Biochemist: The target is an XRE family transcriptional regulator from Alphaproteobacteria.

Target sequence: MTIILDTKAVPIGSGNLAQNNNAENSDTQLKAWIVSHIARSMESRGLSQTKAAEIMGLKQPDLSAVLNGKFSGYSAERLARCLSALGNEVKLVVTGAEGSQDSFALGAF

Starting antibody Fv, numbered sequentially along each chain: VH: QVQLVQSGAEVKKPGASVKVSCKASGYNFTKSPMHWVRQAPGQGLEWIGEFLLLSSLTNYNEKFKSKATMTVDTSTNTAYMELSSLRSEDTAVYYCASFVFYDDDSWSYYWGQGTLVTVSS VL: DIQMTQSPSSLSASVGDRVTITCSASSSVSVLYWYQQKPGKAPKLLIYDTSKLESGVPSRFSGSGSGTDYTFTISSLQPEDIATYYCQQKNGFPYTFGQGTKVEIK

In silico complex, binder last:
């Protein structure tokens, strides 16, 4: 699955999440979105937390904490590269005001 | 024990709406997506969409994007799917399903028992 | 949408026979699930990630394949294997199912 990190297009499944958490920053919302994709990728592949952590270069307790919402100590880039390590194509996309696009692929560590 | 227990069968007239529930117990809703799948009588399985609680991210099959609305109530560990503007072709069994991680680093994939929604004039 | 086509639509075999079901994708996929559904019941996951068995699934069930062509095999059909079998791709949205294969005993 190709996953595109475009901060203009980061979906919030219900507007209530943005309302309920809008005292915080978009950084937390971006990280939560990336971690949700990590969880989806683990489901698609049938990966245990231990195996997924091994692939991502994390310890299993750290992955468990991340999956429970404790990811403030990770940069969005680090989480995105973990997602790439699970076999996803992860890109940073910039769309210019004229509609032009340029992209940068985020590889695994 | 992990269980996904769905609400009972519904009979509706065309144009009505229905809200199907899926109560989860024995696991942490935040760790895995909740899926909705339907099966018309005598037909195959059709994926409706998924809800990821941590980000409130929803992904719908485009076919159902204007038909179905998925939500979750974390205080009761219950997922919901509302179907609007019901038509006879919406008659189906509706299932919830979830991938559950256990503390012993194992996992299982659970399905609710299904909810029959019948739409007839 | 990635379409998944199963073959055959139905089959009838004797106890002990080898049964093979194919699943063809309209474009390349890398993540495939196989489900068993008995009448009046929810589907049950048998095989995930193309070839891996869910816990508690008998070893007579197997899956293989890559790209667009996947197979599901029952090495020795048993009476309790009467069911409809579905493949599902989880490579991209929507997560489409095959149309199903009904397996019966002669």
């Amino acid at each position: 699955m190709t996953i595109i990190l475009d901060t203009k297009a980061v979906p919030i499944g219900s507007g209530n999440l943005a309302q309920n958490n809008n005292a915080e920053n978009s950084d937390t919302q971006l990280k939560a979105w990336i971690v949700s994709h990590i969880a989806r990728s683990m489901e698609s592949r049938g990966l245990s937390q231990t195996k997924a952590a091994e692939i991502m270069g994390l310890k299993q307790p750290d992955l468990s904490a991340v999956l429970n919402g404790k990811f403030s100590g990770y940069s969005a880039e680090r989480l995105a590269r973990c997602l790439s390590a699970l076999g996803n194509e992860v890109k940073l996309v910039v769309t210019g005001a004229e509609g032009s696009q340029d992209s940068f692929a985020l590889g695994a560590f | 024990q992990v269980q996904l227990v769905q609400s009972g069968a519904e009979v509706k007239k065309p144009g009505a709406s229905v809200k199907v529930s899926c109560k989860a117990s024995g696991y942490n809703f935040t760790k895995s997506p909740m899926h909705w799948v339907r099966q018309a009588p005598g037909q195959g399985l059709e994926w409706i969409g998924e809800f990821l609680l941590l980000s409130s991210l929803t992904n719908y099959n485009e076919k159902f994007k204007s038909k179905a609305t998925m939500t979750v109530d974390t205080s009761t560990n219950t997922a919901y799917m509302e179907l609007s503007s019901l038509r006879s072709e919406d008659t189906a069994v509706y299932y919830c399903a979830s991938f559950v991680f256990y503390d012993d680093d194992s996992w299982s994939y659970y399905w609710g028992q299904g909810t029959l929604v019948t739409v007839s004039s | 949408d990635i379409q998944m086509t199963q073959s055959p639509s139905s089959l009838s075999a004797s106890v002990g026979d080898r049964v093979t079901i194919t699943c063809s994708a309209s474009s390349s996929v890398s993540v495939l699930y196989w489900y068993q559904q008995k009448p009046g019941k929810a589907p049950k996951l048998l095989i995930y990630d193309t070839s891996k068995l869910e816990s508690g699934v008998p070893s007579r069930f197997s899956g293989s394949g890559s790209g667009t062509d996947y197979t599901f095999t029952i090495s020795s059909l048993q009476p309790e294997d009467i069911a409809t079998y579905y493949c599902q791709q989880k490579n991209g949205f929507p997560y489409t199912f095959g149309q199903g294969t009904k397996v019966e005993i002669k």

All structures and binding outcomes here come from computational prediction, not from measurement.

What does H:N28R do in heavy-chain CDR-H1?

Structural biologist: Predicted binding is about the same, so the starting design remains the reference, our best so far. H:N28 hydrogen-bonds to N68 (residues without a prefix are the target's), while arginine finds no lasting partner. H:L57 also loses touch with W33. Neither contact seems essential.

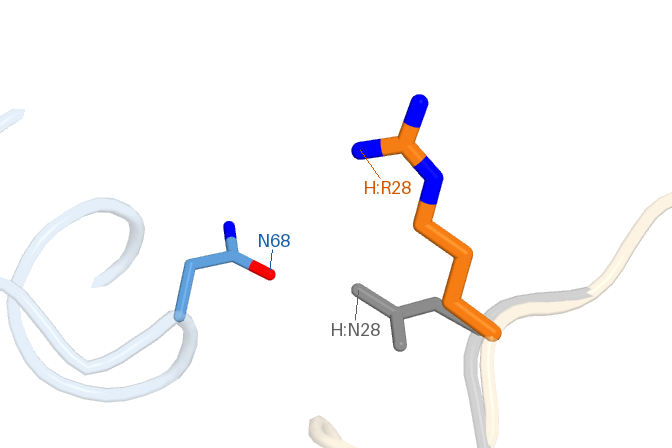
H:N28R near N68, with the old side chain in gray, the new one in orange and target residues in blue. The close-ups each come from a single predicted structure, whose polar contacts are dashed; the text follows the consensus of the predictions, so the two can differ.

Biochemist: And H:P33L, in the same loop?

Structural biologist: That mutant is a better predicted binder and becomes the reference. Proline rests against E43, whereas leucine lies against A39 and R40 on the same helix. The pose shifts: H:F101 reaches A39 and the H:Y102 backbone bonds to Q49, although other CDR-H3 contacts with G46, S48 and Q49 go. The longer nonpolar side chain probably fits the helix surface more fully.

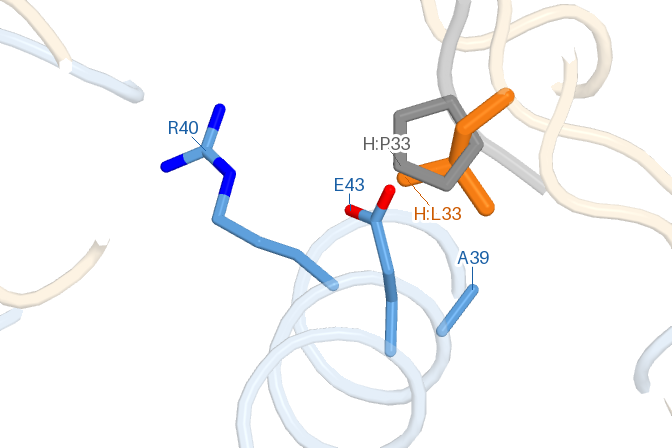
H:P33L with A39, R40 and E43.

Biochemist: What about H:L52E in CDR-H2?

Structural biologist: It is a poorer predicted binder. Glutamate touches S36 as leucine does, but H:S55 loses its hydrogen bond to S36, H:L54 leaves V35 and H:K31 leaves N68. Placing a charge in this largely nonpolar patch may unsettle its neighbours.

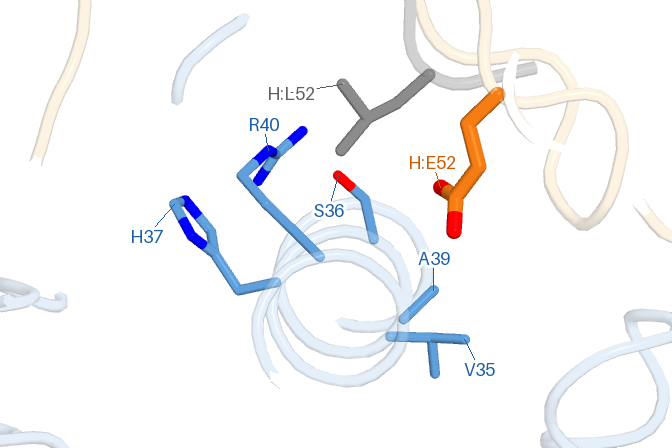
H:L52E beside the target stretch from V35 to R40.

Biochemist: How does H:D105V fare in CDR-H3?

Structural biologist: The prediction is for a poorer binder. Aspartate hydrogen-bonds to the backbone of Q49 and T50 and to the T50 side chain, at the start of a helix. Valine's side chain cannot form such bonds, and it holds no contact with the target.

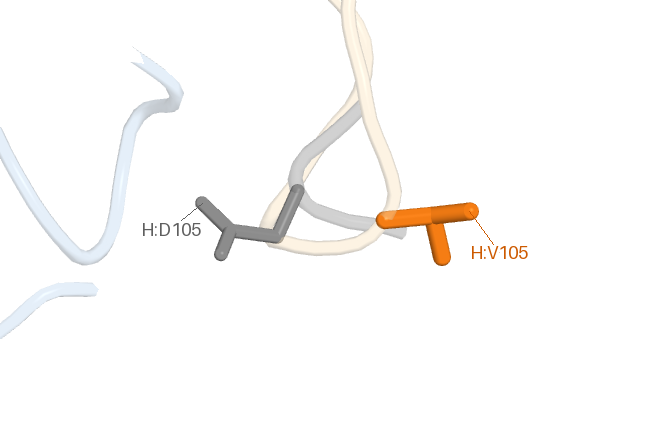
H:D105V, with the old binder overlaid on the new pose and no target residue near enough to draw.

Biochemist: Suppose H:F99L is paired with L:D49E in the light chain?

Structural biologist: Together they make a poorer predicted binder. Leucine still meets E43, as phenylalanine does, while the lengthened light-chain acid moves from R45 to G46. CDR-H3 gains contacts with Q60, but H:F101 loses A39 and L:V31 loses S44. This mutant cannot tell us which change is responsible.

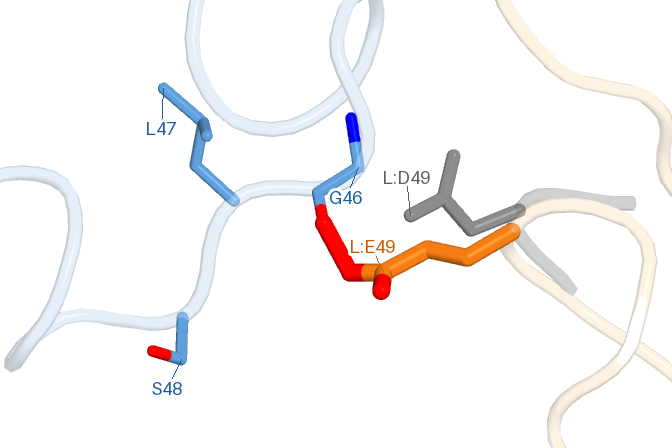
L:D49E with G46, L47 and S48, the old binder overlaid on the new pose.

Biochemist: And H:F99D by itself?

Structural biologist: It is a far poorer predicted binder, and no reliable binding arrangement emerges. The phenylalanine lies against E43, so aspartate would plausibly both remove a broad packing surface and put one negative charge beside another.

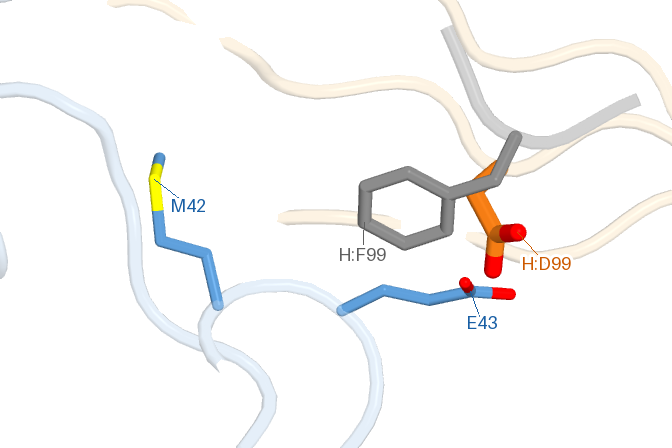
H:F99D with M42 and E43.

Biochemist: What happens with H:N59F in CDR-H2?

Structural biologist: As a predicted binder it is level with the reference, so we leave it aside. Asparagine only grazes R40, while the ring spreads across S14, G15, H37 and R40. H:L33 meanwhile trades A39 for E43. The added contact surface brings no evident benefit.

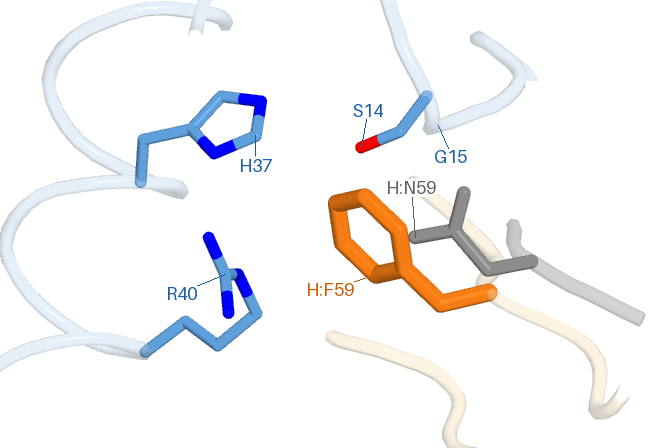
H:N59F among S14, G15, H37 and R40.

Biochemist: Back in CDR-H3, what about H:D105S?

Structural biologist: This is a poorer predicted binder. Serine keeps hydrogen bonds to Q49 and T50 and touches Q60, so the contacts alone don't explain it. Both serine and valine remove the negative charge, which may matter because the start of a helix, with its exposed backbone NH groups, often suits an acid.

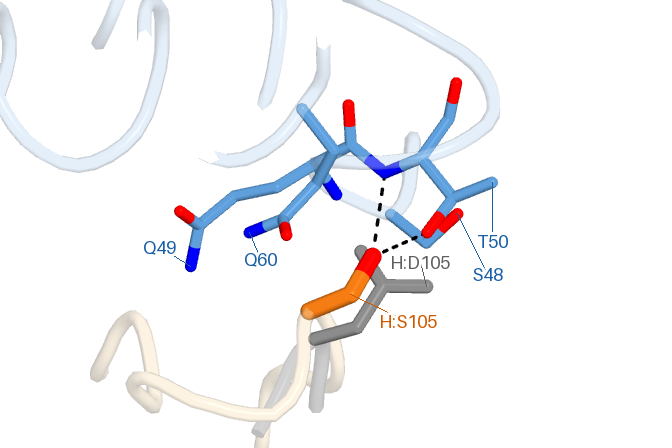
H:D105S with S48, Q49, T50 and Q60.

Biochemist: How about L:F93N in CDR-L3?

Structural biologist: It is neither a better nor a poorer predicted binder, and the reference stands. The ring's contact with R40 disappears with no replacement from asparagine, while L:K90 gains a hydrogen bond involving backbone with S44. The ring appears dispensable.

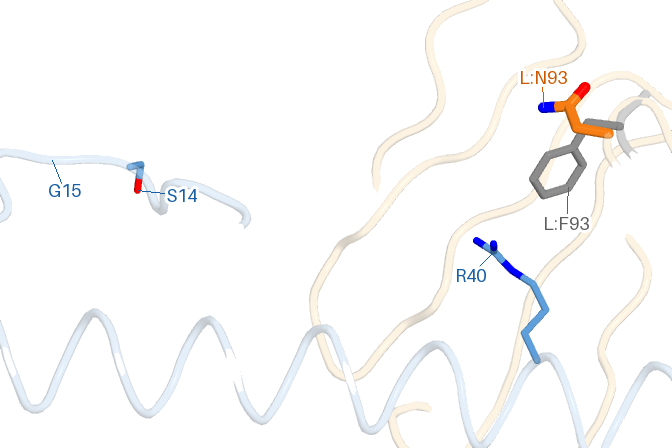
L:F93N near S14, G15 and R40.

Biochemist: What if H:N28M and H:Y102W go in together?

Structural biologist: The pair gives a comparable predicted binder and isn't kept. Methionine gives up the hydrogen bond to N68 and merely brushes it. Tryptophan retains tyrosine's bond to Q49, which comes from the binder's backbone and so needs no particular ring.

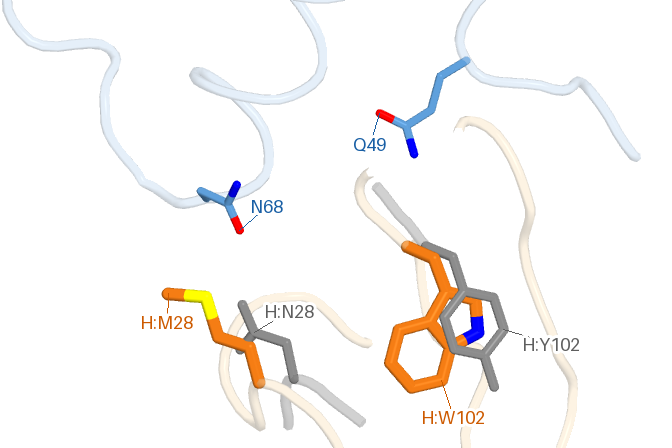
H:Y102W and H:N28M with Q49 and N68.

Biochemist: And H:F99M?

Structural biologist: Methionine makes it a poorer predicted binder. It still lies against E43, and H:D103 even gains a hydrogen bond with Q60, so no lost contact accounts for the result. Given the aspartate mutant and the pair containing leucine, I infer that this site prefers a flat, rigid ring, and that being nonpolar isn't enough.

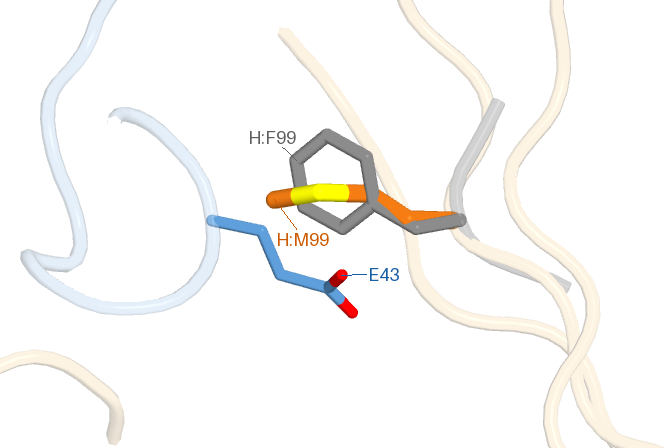
H:F99M beside E43, with the old binder overlaid on the new pose.

Biochemist: What comes of combining H:L54G and H:L57Y in CDR-H2?

Structural biologist: A better predicted binder, which becomes the reference. Glycine gives up leucine's contacts with V35 and F71. At H:57, where leucine reaches only W33, tyrosine lies between the A32, W33 and S36 helix face and the G15 to L17 strand, hydrogen-bonding to the G15 backbone.

The pose shifts, bringing H:F51 to A18 and H:T30 to N68, while H:S55 lets go of A32 and S36. The tyrosine's reach is an appealing explanation, but glycine may let the loop adjust, and their contributions can't be separated.

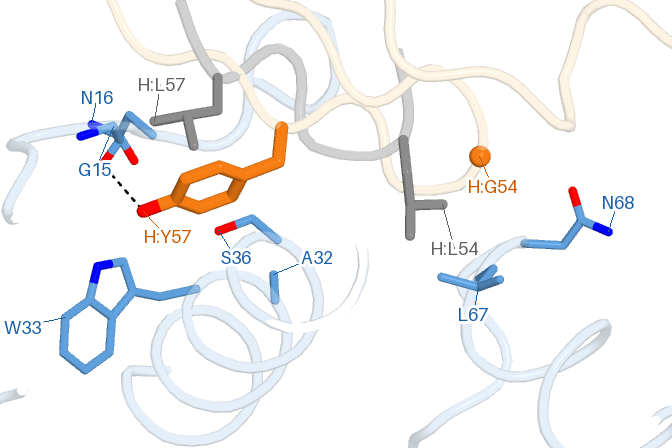
H:L57Y and H:L54G with target residues including G15, N16, W33, S36 and N68.

Biochemist: On that reference, what does L:F93Y do?

Structural biologist: Predicted binding hardly moves, and we keep phenylalanine. It now touches P11, G13 and R40, whereas tyrosine retains only R40. As with asparagine, shedding contacts here seems to cost little.

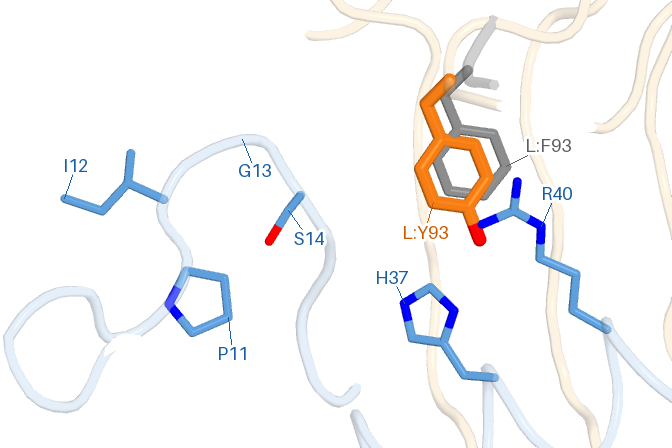
L:F93Y near P11 to S14, H37 and R40.

Biochemist: And H:T58K in CDR-H2?

Structural biologist: The mutant is an equivalent predicted binder, so threonine stays. Threonine pairs backbone to backbone with N16 and touches A18, while lysine contacts Q19 instead. H:F51 and H:S56 also lose A18. That these losses are tolerated suggests the pairing along this strand is not decisive.

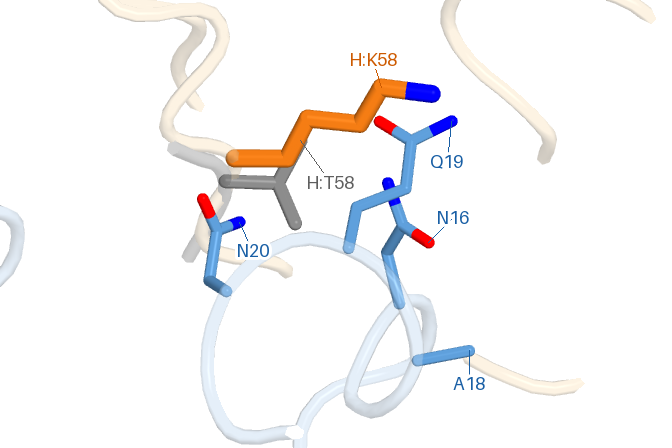
H:T58K with N16, A18, Q19 and N20.

Biochemist: How do H:Y57E and H:W107R behave together?

Structural biologist: They yield a poorer predicted binder. Glutamate keeps A32 and S36 but loses W33 and the G15 to L17 strand, and the neighbouring backbone bonds to N16 and A18 go too. Tryptophan in CDR-H3 covers G46, L47 and S48 and bonds to the G46 backbone, whereas arginine settles on nothing. Each change swaps a broad ring for a flexible, charged side chain, and either or both could be to blame.

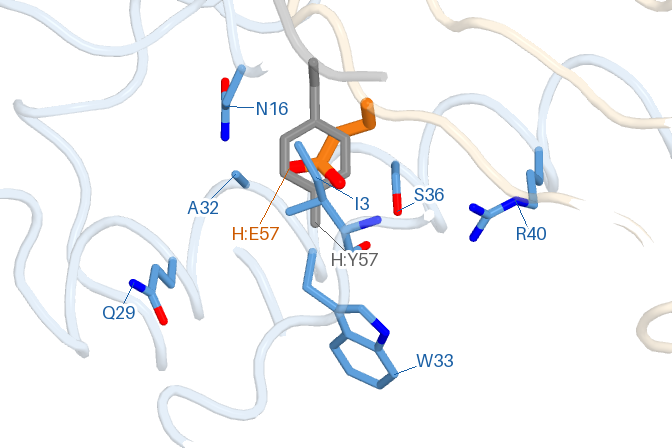
H:Y57E with target residues including N16, A32, W33 and S36.

Biochemist: What about L:N91H in CDR-L3?

Structural biologist: Predicted binding is essentially unchanged, as is the reference. Asparagine only skims T7, K8 and V10, and histidine makes no persistent contact. This position appears peripheral.

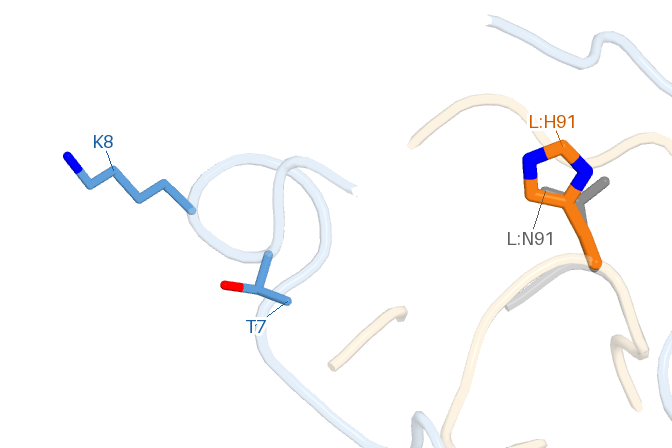
L:N91H near T7 and K8.

Biochemist: And H:S55I in CDR-H2?

Structural biologist: This mutant is a better predicted binder, and it takes over as the reference. Serine sits loosely near L17, L67, G69 and F71. Isoleucine nestles against A32, V35, G69 and F71, regaining nonpolar surface that H:L54 covered before it became glycine. Burying that patch probably outweighs the loss of H:T30's hydrogen bond to N68.

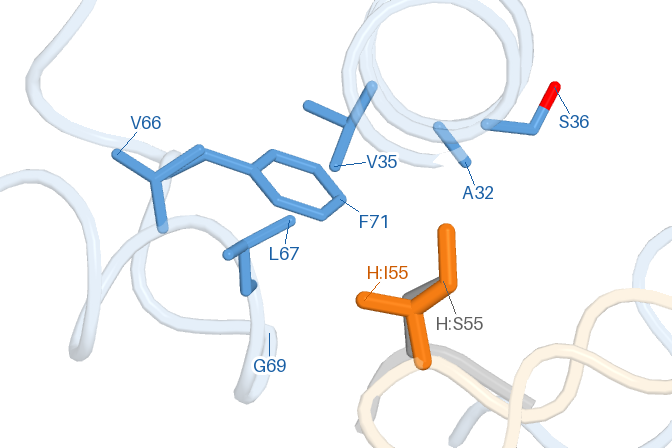
H:S55I with target residues including A32, V35, G69 and F71.

Biochemist: What does H:L52I do alongside H:F99M?

Structural biologist: The combination is a poorer predicted binder. Isoleucine keeps leucine's contacts with S36 and A39, while methionine retains E43 but exchanges M42 for G46. H:F101 also leaves M42, H:I55 slides from A32 to S36, and H:K31 loses its bond to S64. H:F99M was unfavorable alone on an earlier reference, making it the likelier cause, though H:L52I has no separate test.

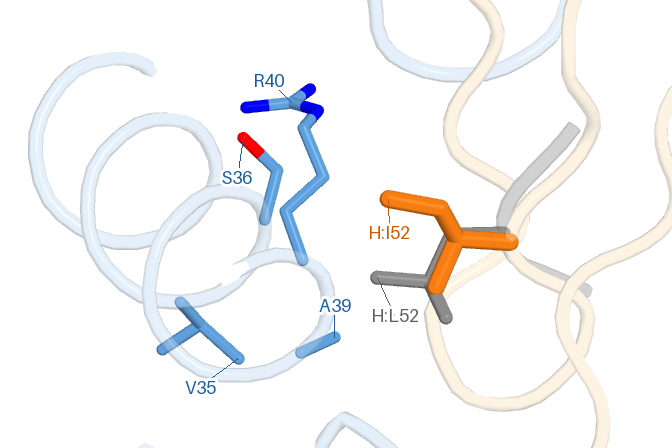
H:L52I with V35, S36, A39 and R40.

Biochemist: Which design is best overall?

Structural biologist: The one carrying H:P33L, H:L54G, H:S55I and H:L57Y, with the light chain unaltered. It is a far better predicted binder than the starting design, and its interface is modelled with confidence.

Its sequence is: VH: QVQLVQSGAEVKKPGASVKVSCKASGYNFTKSLMHWVRQAPGQGLEWIGEFLLGISYTNYNEKFKSKATMTVDTSTNTAYMELSSLRSEDTAVYYCASFVFYDDDSWSYYWGQGTLVTVSS VL: DIQMTQSPSSLSASVGDRVTITCSASSSVSVLYWYQQKPGKAPKLLIYDTSKLESGVPSRFSGSGSGTDYTFTISSLQPEDIATYYCQQKNGFPYTFGQGTKVEIK

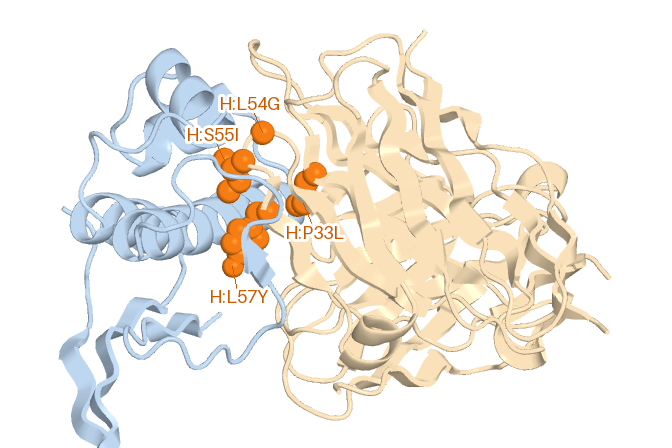
The final complex, with the target in pale blue, the binder in pale orange and side chains that differ from the start as orange spheres.

Biochemist: So what does this target want from a binder?

Structural biologist: The predictions favor nonpolar and aromatic side chains along the helix running from A32 to R45. That means leucine at H:33 against R40 and E43, leucine at H:52 against S36 and A39, and isoleucine at H:55 in the V35 and F71 patch. Tyrosine at H:57, introduced with glycine at H:54, bridges the helix and the neighbouring strand. Phenylalanine at H:99, over M42 and E43, is preferred to every alternative tried.

Among polar contacts, the predictions favor aspartate at H:105, beside S48 and T50. The best model also has H:H35, H:Y109 and L:K90 engaging E43, and H:E50 forming a salt bridge with R40, though none of these is varied. H:W107 covers the G46 loop and looks worth keeping, but it is changed only in a pair.

The predictions argue against acids at H:52 and especially H:99, against removing the charge at H:105, and against replacing the rings at H:57 and H:107 together with charged residues. H:28, H:58, H:59, H:102, L:91 and L:93 tolerate the changes tried without gaining from them, so close nonpolar packing around the central helix looks more useful than extra contacts at the rim.